# Mutating a minibinder against a Pseudomonas FCP1 homology domain

This site asks a binder to handle several kinds of chemistry at once: strand edges with backbone groups to pair, hydrophobic side chains to cover, and charged residues that are costly to strip of water. The target is an FCP1 homology domain-containing protein from Pseudomonas, and its partner is a 74-residue minibinder. Every structure and binding effect here is computed, not measured.

Target sequence: MIHASVKPFEHYQLIVGGDFMAVRPGLIAFLDRLAPHYDFMLWSVSGEEYVNAMLNVIWPKEHELKAIYTGKHARPHVENGYGIPTYKELYKVSRRLPYSRSQILALDDRPLAHKFNYGNLVQIQPFLGDPDDREFEKVGNLLENLAGVPDVRTVEKRWFKMMPDMYADKRAQGAGEPSPGS

Starting binder: GNDRLVVFSFDNDSGLSGAAKAYLDAADRIYEEAPPSAHAELHRLSTALEEALERLDDDDDDDDVIIGWRRRRR

Computed backbone of the complex, before any changes:
């Protein structure tokens, strides 16, 4: 949903939390579009002060975040005695909030953060500040089609932009079988 | 409310070590390139592993969760 750097980059829009920052185009439209079907939360391994500063600038006041999870809740990746908050285990969400893991979708450009729940992952293109990025529109198409699927973990989602017709009608009456090119 | 949830997963990479970043980049590539049968097995095994971790994890991670956040000003 954002790109941030300690150095200025082309098309940055903001300076927040010591970073130059751009917001992925269409965030507000995406939230407005999907709010009839989904609630929203954030999970970021960034520091709480940084996340709070960012949200107070970019997050629209019309939409609640049901929760904010941070690096304290992520399982560390440990290498050479050094641990980095990395893995976002969705059972930690479903035990606290009234959502089944069959109905949780995680948007991330880093699949490995979801190694305990690959079936819940919607992998998004990394956002690097391109003002013509349309990823939220494409993800919105997928998520609308997944609304009503009994268990989102049963749907292959890695190729949703290359084969968008595979996901058409999944929400209509429970999933129809995907067809390439239709 | 809804019965469905979107998790916006956002990370700032500015603190990652070179070795940790290299591992994460390699694992991401392996996930992206996995054939459908391997990917289906990863989903099944990851689900089983998460259920096992849930049974082992009983009380020490639930603190300091912010519940119900809304921006207070325009």
């Amino acid at each position: 949903m954002i790109h941030a750097s300690v150095k200025p980059f082309e098309h940055y829009q903001l300076i927040v939390g010591g970073d130059f920052m751009a917001v992925r185009p269409g965030l507000i439209a995406f939230l407005d579009r999907l709010a009839p079907h989904y609630d929203f939360m954030l999970w970021s391994v960034s520091g709480e002060e940084y996340v709070n500063a960012m949200l107070n600038v970019i997050w629209p006041k019309e939409h609640e975040l049901k929760a904010i999870y941070t690096g304290k809740h992520a399982r560390p990746h440990v290498e050479n005695g050094y641990g980095i908050p990395t893995y976002k285990e969705l059972y930690k969400v479903s035990r606290r909030l009234p959502y089944s893991r069959s109905q949780i979708l995680a948007l991330d450009d880093r699949p490995l953060a979801h190694k305990f729940n690959y079936g819940n992952l919607v992998q998004i293109q990394p956002f690097l500040g391109d003002p013509d990025d349309r990823e939220f529109e494409k993800v919105g198409n997928l998520l609308e089609n997944l609304a009503g699927v009994p268990d989102v973990r049963t749907v292959e989602k890695r190729w949703f932009k290359m084969m968008p017709d595979m996901y058409a009608d999944k929400r209509a009456q429970g999933a129809g079988e995907p067809s390439p090119g239709s | 409310g809804n019965d469905r949830l979107v998790v916006f997963s956002f990370d700032n990479d500015s603190g990652l070590s070179g070795a940790a970043k290299a591992y994460l980049d390699a694992a991401d590539r392996i996930y992206e390139e996995a054939p459908p049968s391997a990917h289906a097995e990863l989903h099944r095994l990851s689900t089983a592993l998460e259920e096992a971790l849930e049974r082992l994890d009983d009380d020490d991670d639930d603190d300091d969760v912010i519940i119900g956040w809304r921006r207070r000003r325009r």

Each step mutates the parent, meaning the best design so far, and is compared with it. Mutations are always in the binder.

## Step 1: F10L and G68N

F10L with G68N is flagged as possibly neutral for predicted affinity, so the parent stays. Leu10 keeps the binder loop against target Met1, Ile2, Leu42 and Met54 and adds Val51, but loses the backbone hydrogen bond to Trp43. Asn68, in another loop, retains its backbone pairing with target Lys66 and reaches Glu64. Both substitutions may be tolerated, or their effects may cancel.

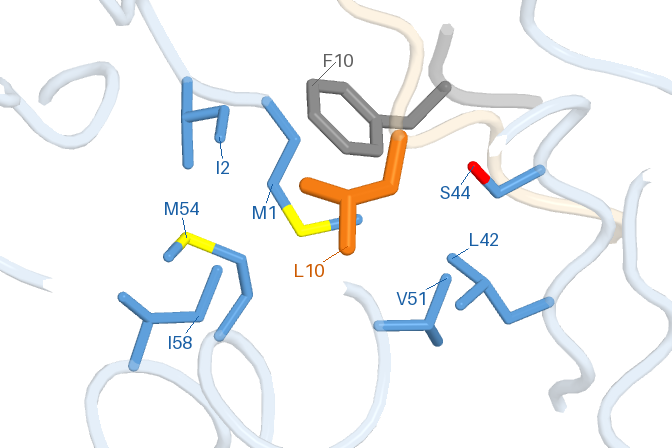
F10L is shown with the old side chain in gray, the new one in orange, and target residues including Ile2, Leu42 and Met54 in blue. The close-ups each come from a single predicted structure, whose polar contacts are dashed; the description keeps to bonds found in a majority of the models.

## Step 2: L53N

The binder with L53N is predicted to outbind the parent, and replaces it. Leu53, in helix 2, lies against target Arg75 and Phe116. Asn53 gives up Phe116, stays beside Arg75 and hydrogen bonds to target Glu89. An amide probably suits these charged neighbours better than a hydrocarbon does.

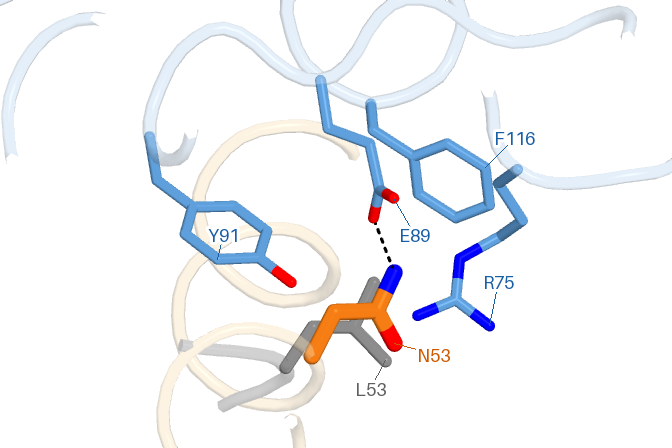
L53N is shown among target Arg75, Glu89, Tyr91 and Phe116.

## Step 3: P36A

P36A leaves the modelled hold on the target looser, and is dropped. Both proline and alanine only graze target Arg158 and Trp159, so direct contacts do not explain the loss. Pro36 sits near the start of helix 2, where its ring may help fix the backbone. Further along that helix, binder Ser46 loses its hydrogen bond to target Tyr118.

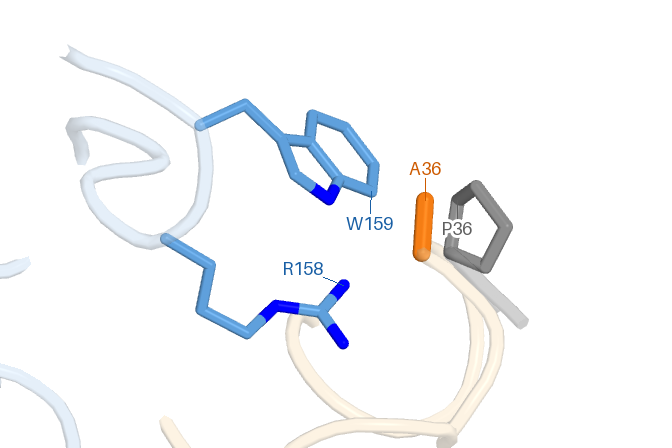
P36A appears beside target Arg158 and Trp159.

## Step 4: N2S

For N2S, the predicted outcome is essentially no change in affinity, and Asn2 stays. In the binder's N-terminal loop, Asn2 hydrogen bonds to target Asp39 and to the backbone of Ala35 and Tyr38. Ser2 bonds to the backbone of target His37 instead and keeps the main-chain link to Asp39. Either small polar residue seems adequate.

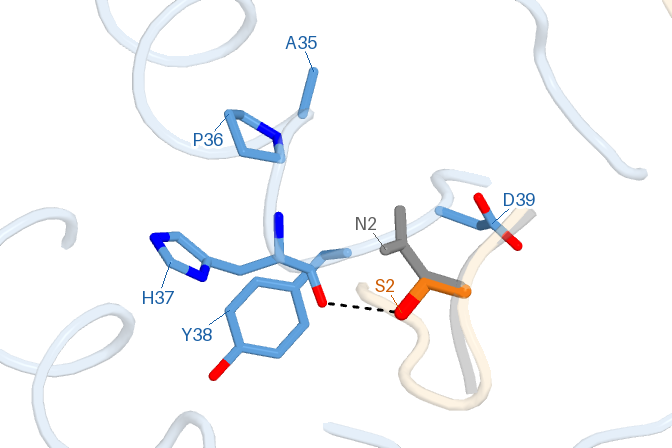
N2S is shown along the target stretch from Ala35 to Asp39.

## Step 5: E50Y

E50Y raises a flag for a large predicted affinity loss, and is discarded. Glu50, in helix 2, forms a salt bridge with target Arg101, accepts a hydrogen bond from the backbone of Tyr91 and touches Phe116. Tyr50 still lies against Tyr91 and Arg101, but loses both polar bonds and the Phe116 contact. This spot appears to need a carboxylate, which a bulky neutral ring cannot imitate.

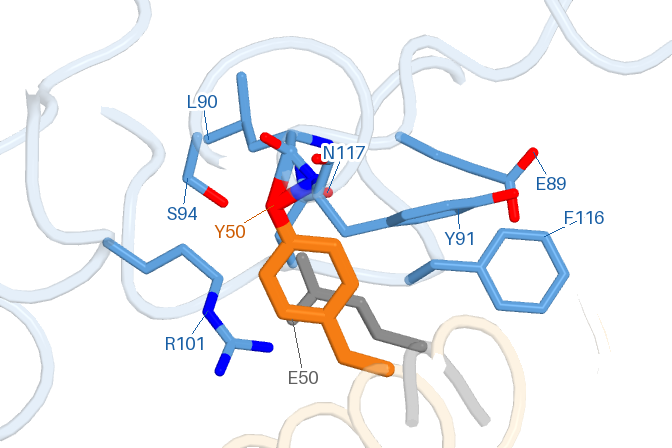
E50Y is shown with target residues including Tyr91, Arg101 and Phe116.

## Step 6: D28L

The binder with D28L is expected to underperform the parent, so Asp28 remains. From helix 1, the aspartate pairs with target Arg110 and hydrogen bonds to the backbone of Leu112. Leucine can do neither and touches only Pro111. As at position 50, the likely cost is removing an acid that satisfies both a charge and a backbone amide.

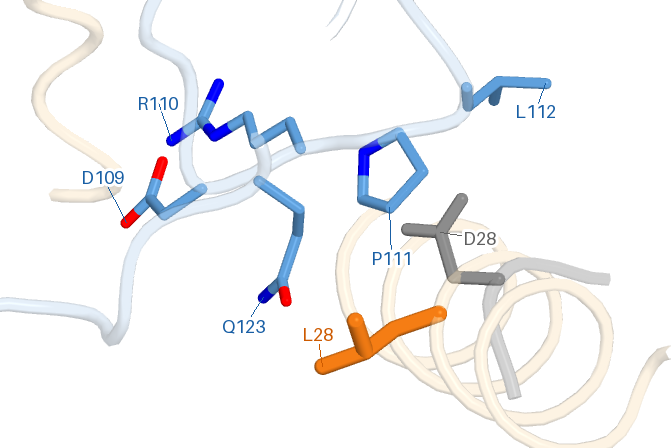
D28L appears near target Arg110, Pro111 and Leu112.

## Step 7: F8V

F8V leaves the predicted grip about as it was, and is not adopted. Phe8, on the binder's strand, reaches a hydrophobic cluster that includes target Phe30, Phe40, Trp59 and Leu107. Val8 touches just Met1 and Leu42, but keeps the backbone hydrogen bonds to Met41 and Trp43. You might expect a penalty for so much lost packing. Perhaps the pairing matters more, and valine is a good strand former.

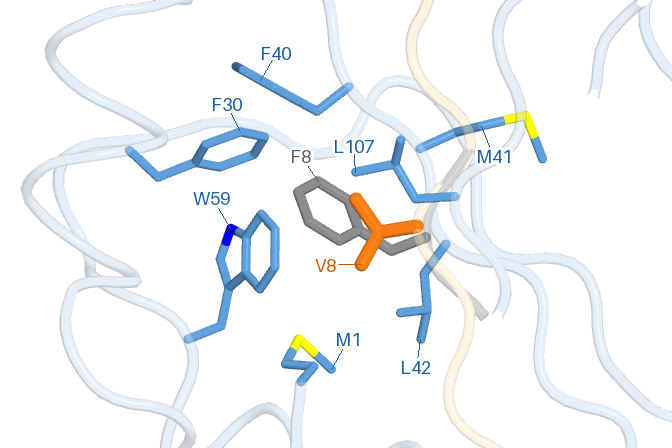
F8V is shown among target residues including Phe30, Phe40, Leu42 and Trp59.

## Step 8: V6I and P36A

The prediction for V6I with P36A is a loss of affinity, and neither is kept. Ile6 preserves the strand pairing with target Asp39 and Met41, and adds Leu34 to valine's contacts with Tyr38, Phe40 and Leu107. Ala36 brushes target Arg158 and no longer reaches Trp159. P36A alone is unfavorable on this same parent and could account for the result, leaving the effect of V6I unresolved.

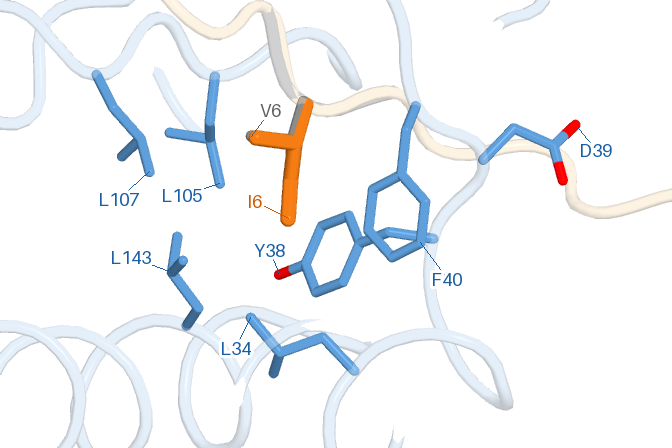
V6I is shown with target residues including Leu34, Tyr38, Phe40 and Leu107.

## Step 9: H39Y

H39Y is flagged as a possible gain in computed affinity, and joins L53N in the parent. His39, in helix 2, hydrogen bonds to target Glu156 and leans on Arg158. Tyr39 loses that bond and rests against both residues. Its larger ring may cover their aliphatic portions better, though new contacts elsewhere, such as binder Tyr23 with target Leu112, could contribute.

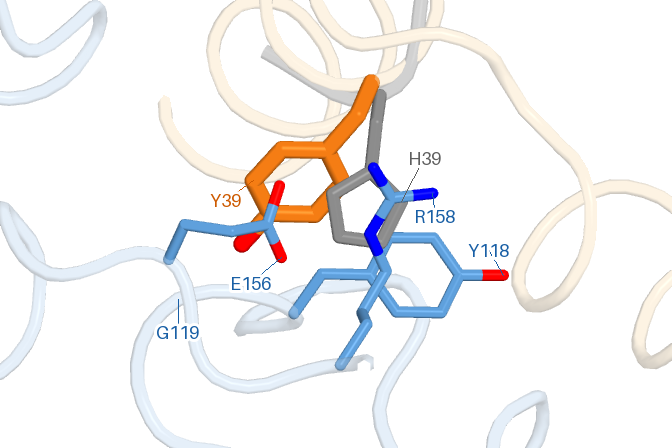
H39Y appears with target Tyr118, Gly119, Glu156 and Arg158.

## Step 10: P36A

With P36A, the binder is predicted to underperform the updated parent, so proline stays. Contact at position 36 is marginal before and after, while binder Asn53 slips away from target Arg75. Seeing the same penalty with Tyr39 present supports the idea that Pro36 acts through the binder's shape.

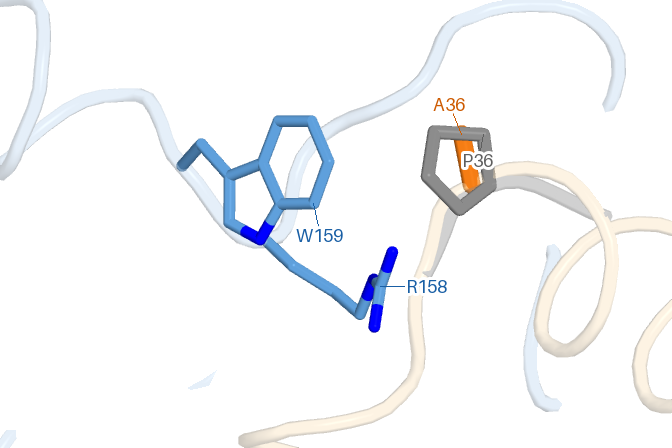
P36A is shown next to target Arg158 and Trp159.

## Step 11: Y23D

Y23D leaves the computed hold roughly unchanged, and the parent keeps Tyr23. This helix 1 tyrosine touches target Leu112, whereas Asp23 finds no lasting partner. The ring's contact looks dispensable, possibly because other residues of the helix also cover Leu112.

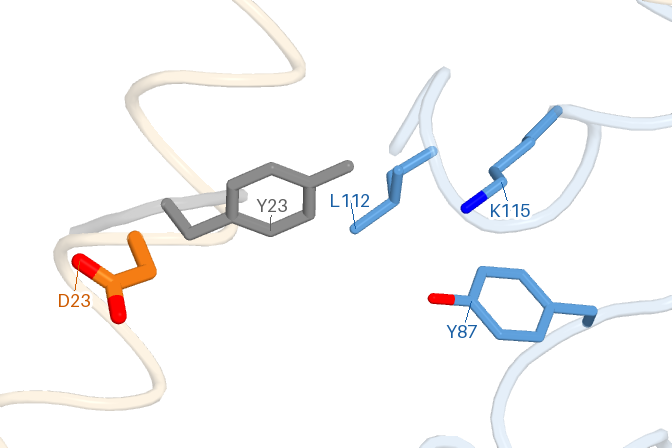
Y23D is shown with target Tyr87, Leu112 and Lys115.

## Step 12: G68P

For G68P, the predicted outcome is about the same affinity, and glycine is retained. Gly68 pairs its backbone with target Lys66. Proline, which has no amide hydrogen, loses that bond and only skims Glu64 and Leu65. The neighbouring binder residues Ile66 and Trp69 may be enough to secure this loop.

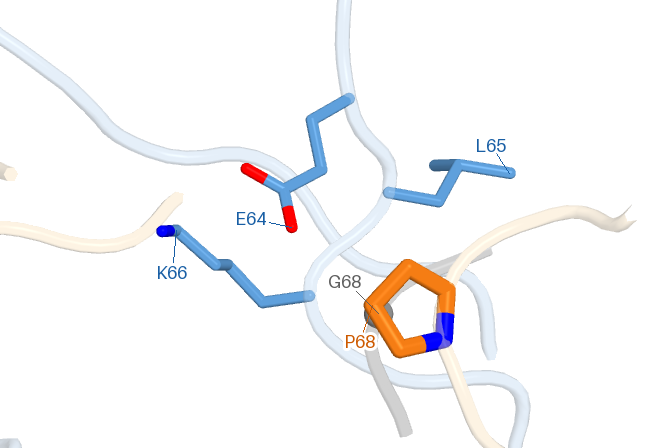
G68P appears alongside target Glu64, Leu65 and Lys66.

## Step 13: P36A and W69Y

P36A with W69Y draws a flag for a possible loss of predicted affinity, and both are dropped. Trp69, in the binder's C-terminal loop, nestles among target Leu55, Trp59, Leu65 and Ile68. Tyr69 keeps those neighbours and adds hydrogen bonds to Asn56 and the backbone of Leu55. Ala36 again makes little contact. Its earlier results make it the likelier culprit, but W69Y is not tested alone.

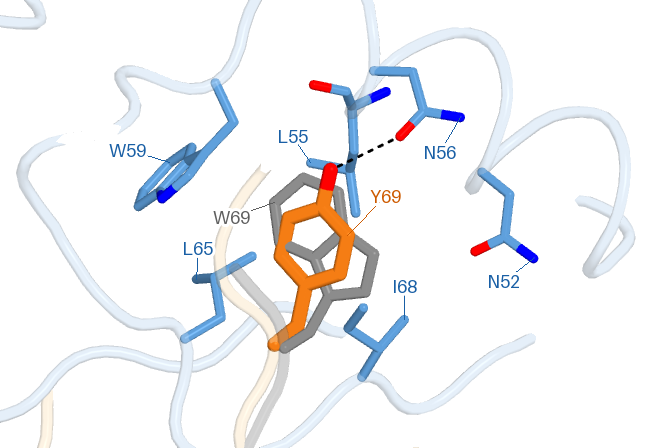
W69Y is shown among target residues including Leu55, Asn56, Trp59 and Leu65.

## Step 14: Y31H

The binder with Y31H is predicted to fall far short of the parent, so Tyr31 stays. From helix 1, the tyrosine contacts target Pro111, Tyr118, Leu121 and Arg158. His31 keeps the first two and its backbone hydrogen bond to Arg158, but loses the packing against Leu121 and Arg158. The smaller, more polar ring probably underfills this pocket.

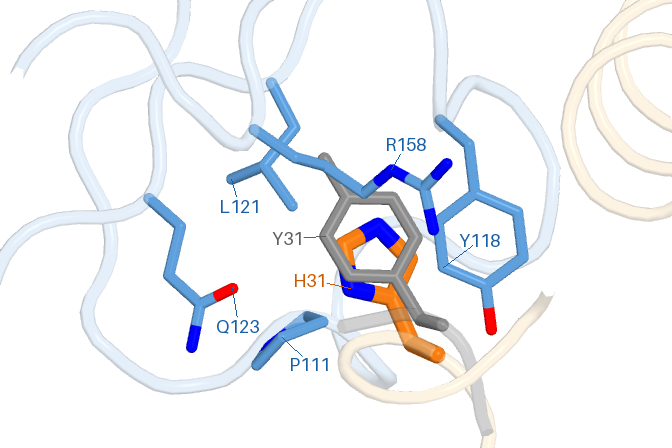
Y31H is shown with target Pro111, Tyr118, Leu121, Gln123 and Arg158.

## Step 15: F10M and H43V

F10M with H43V leaves the modelled hold tighter, and both are carried forward. In this parent, Phe10 touches target Ile2, Tyr50 and Met54. Flexible Met10 trades Tyr50 and a backbone hydrogen bond to Ser44 for contacts with Met1, Leu42 and Val51.

In helix 2, Val43 loses histidine's hydrogen bond to the backbone of target Arg153, keeps Gly119 and adds Tyr118. Elsewhere, binder Asp13 gains a salt bridge with target Arg110. Better nonpolar fit is a plausible explanation, but neither mutation can be credited separately.

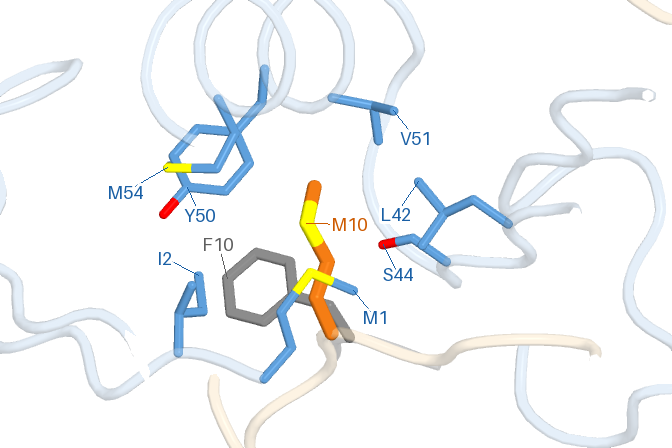
F10M is shown among target residues including Met1, Ile2, Leu42, Val51 and Met54.

## The resulting design

The best design overall carries F10M, H39Y, H43V and L53N. It is predicted to bind far better than the starting binder, and its interface is modelled with confidence.

Final binder: GNDRLVVFSMDNDSGLSGAAKAYLDAADRIYEEAPPSAYAELVRLSTALEEANERLDDDDDDDDVIIGWRRRRR

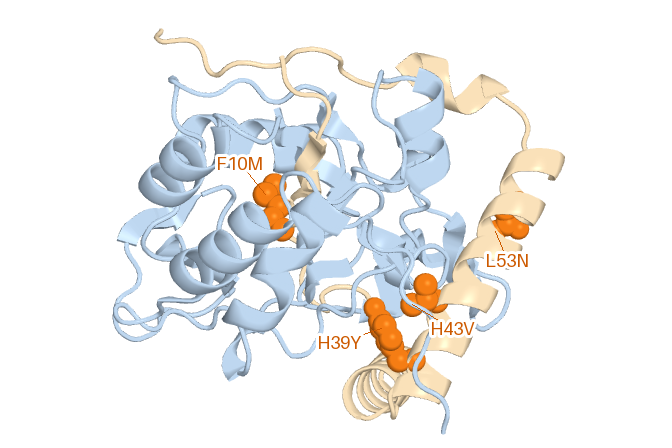
The whole final complex has the target in pale blue and the binder in pale orange, with side chains that differ from the start as orange spheres.

## What this target wants from a binder

The predictions favor acids at binder positions 28 and 50, facing target Arg110 and Arg101, and a large aromatic such as tyrosine at 31. Along helix 2, they favor proline at 36, tyrosine at 39 and a small polar amide at 53, near target Glu89. Nonpolar Met10 and Val43 are supported as a pair.

The binder's strand, from Arg4 to Phe8, pairs with target strands on both sides, and that backbone arrangement looks worth preserving. Positions 2, 8, 23 and 68 each tolerate the single substitution tested there, even when contacts disappear.

To protect predicted affinity, avoid replacing Asp28 or Glu50 with hydrophobic or aromatic residues, shrinking Tyr31 to histidine, or swapping Pro36 for alanine just because it makes so little contact.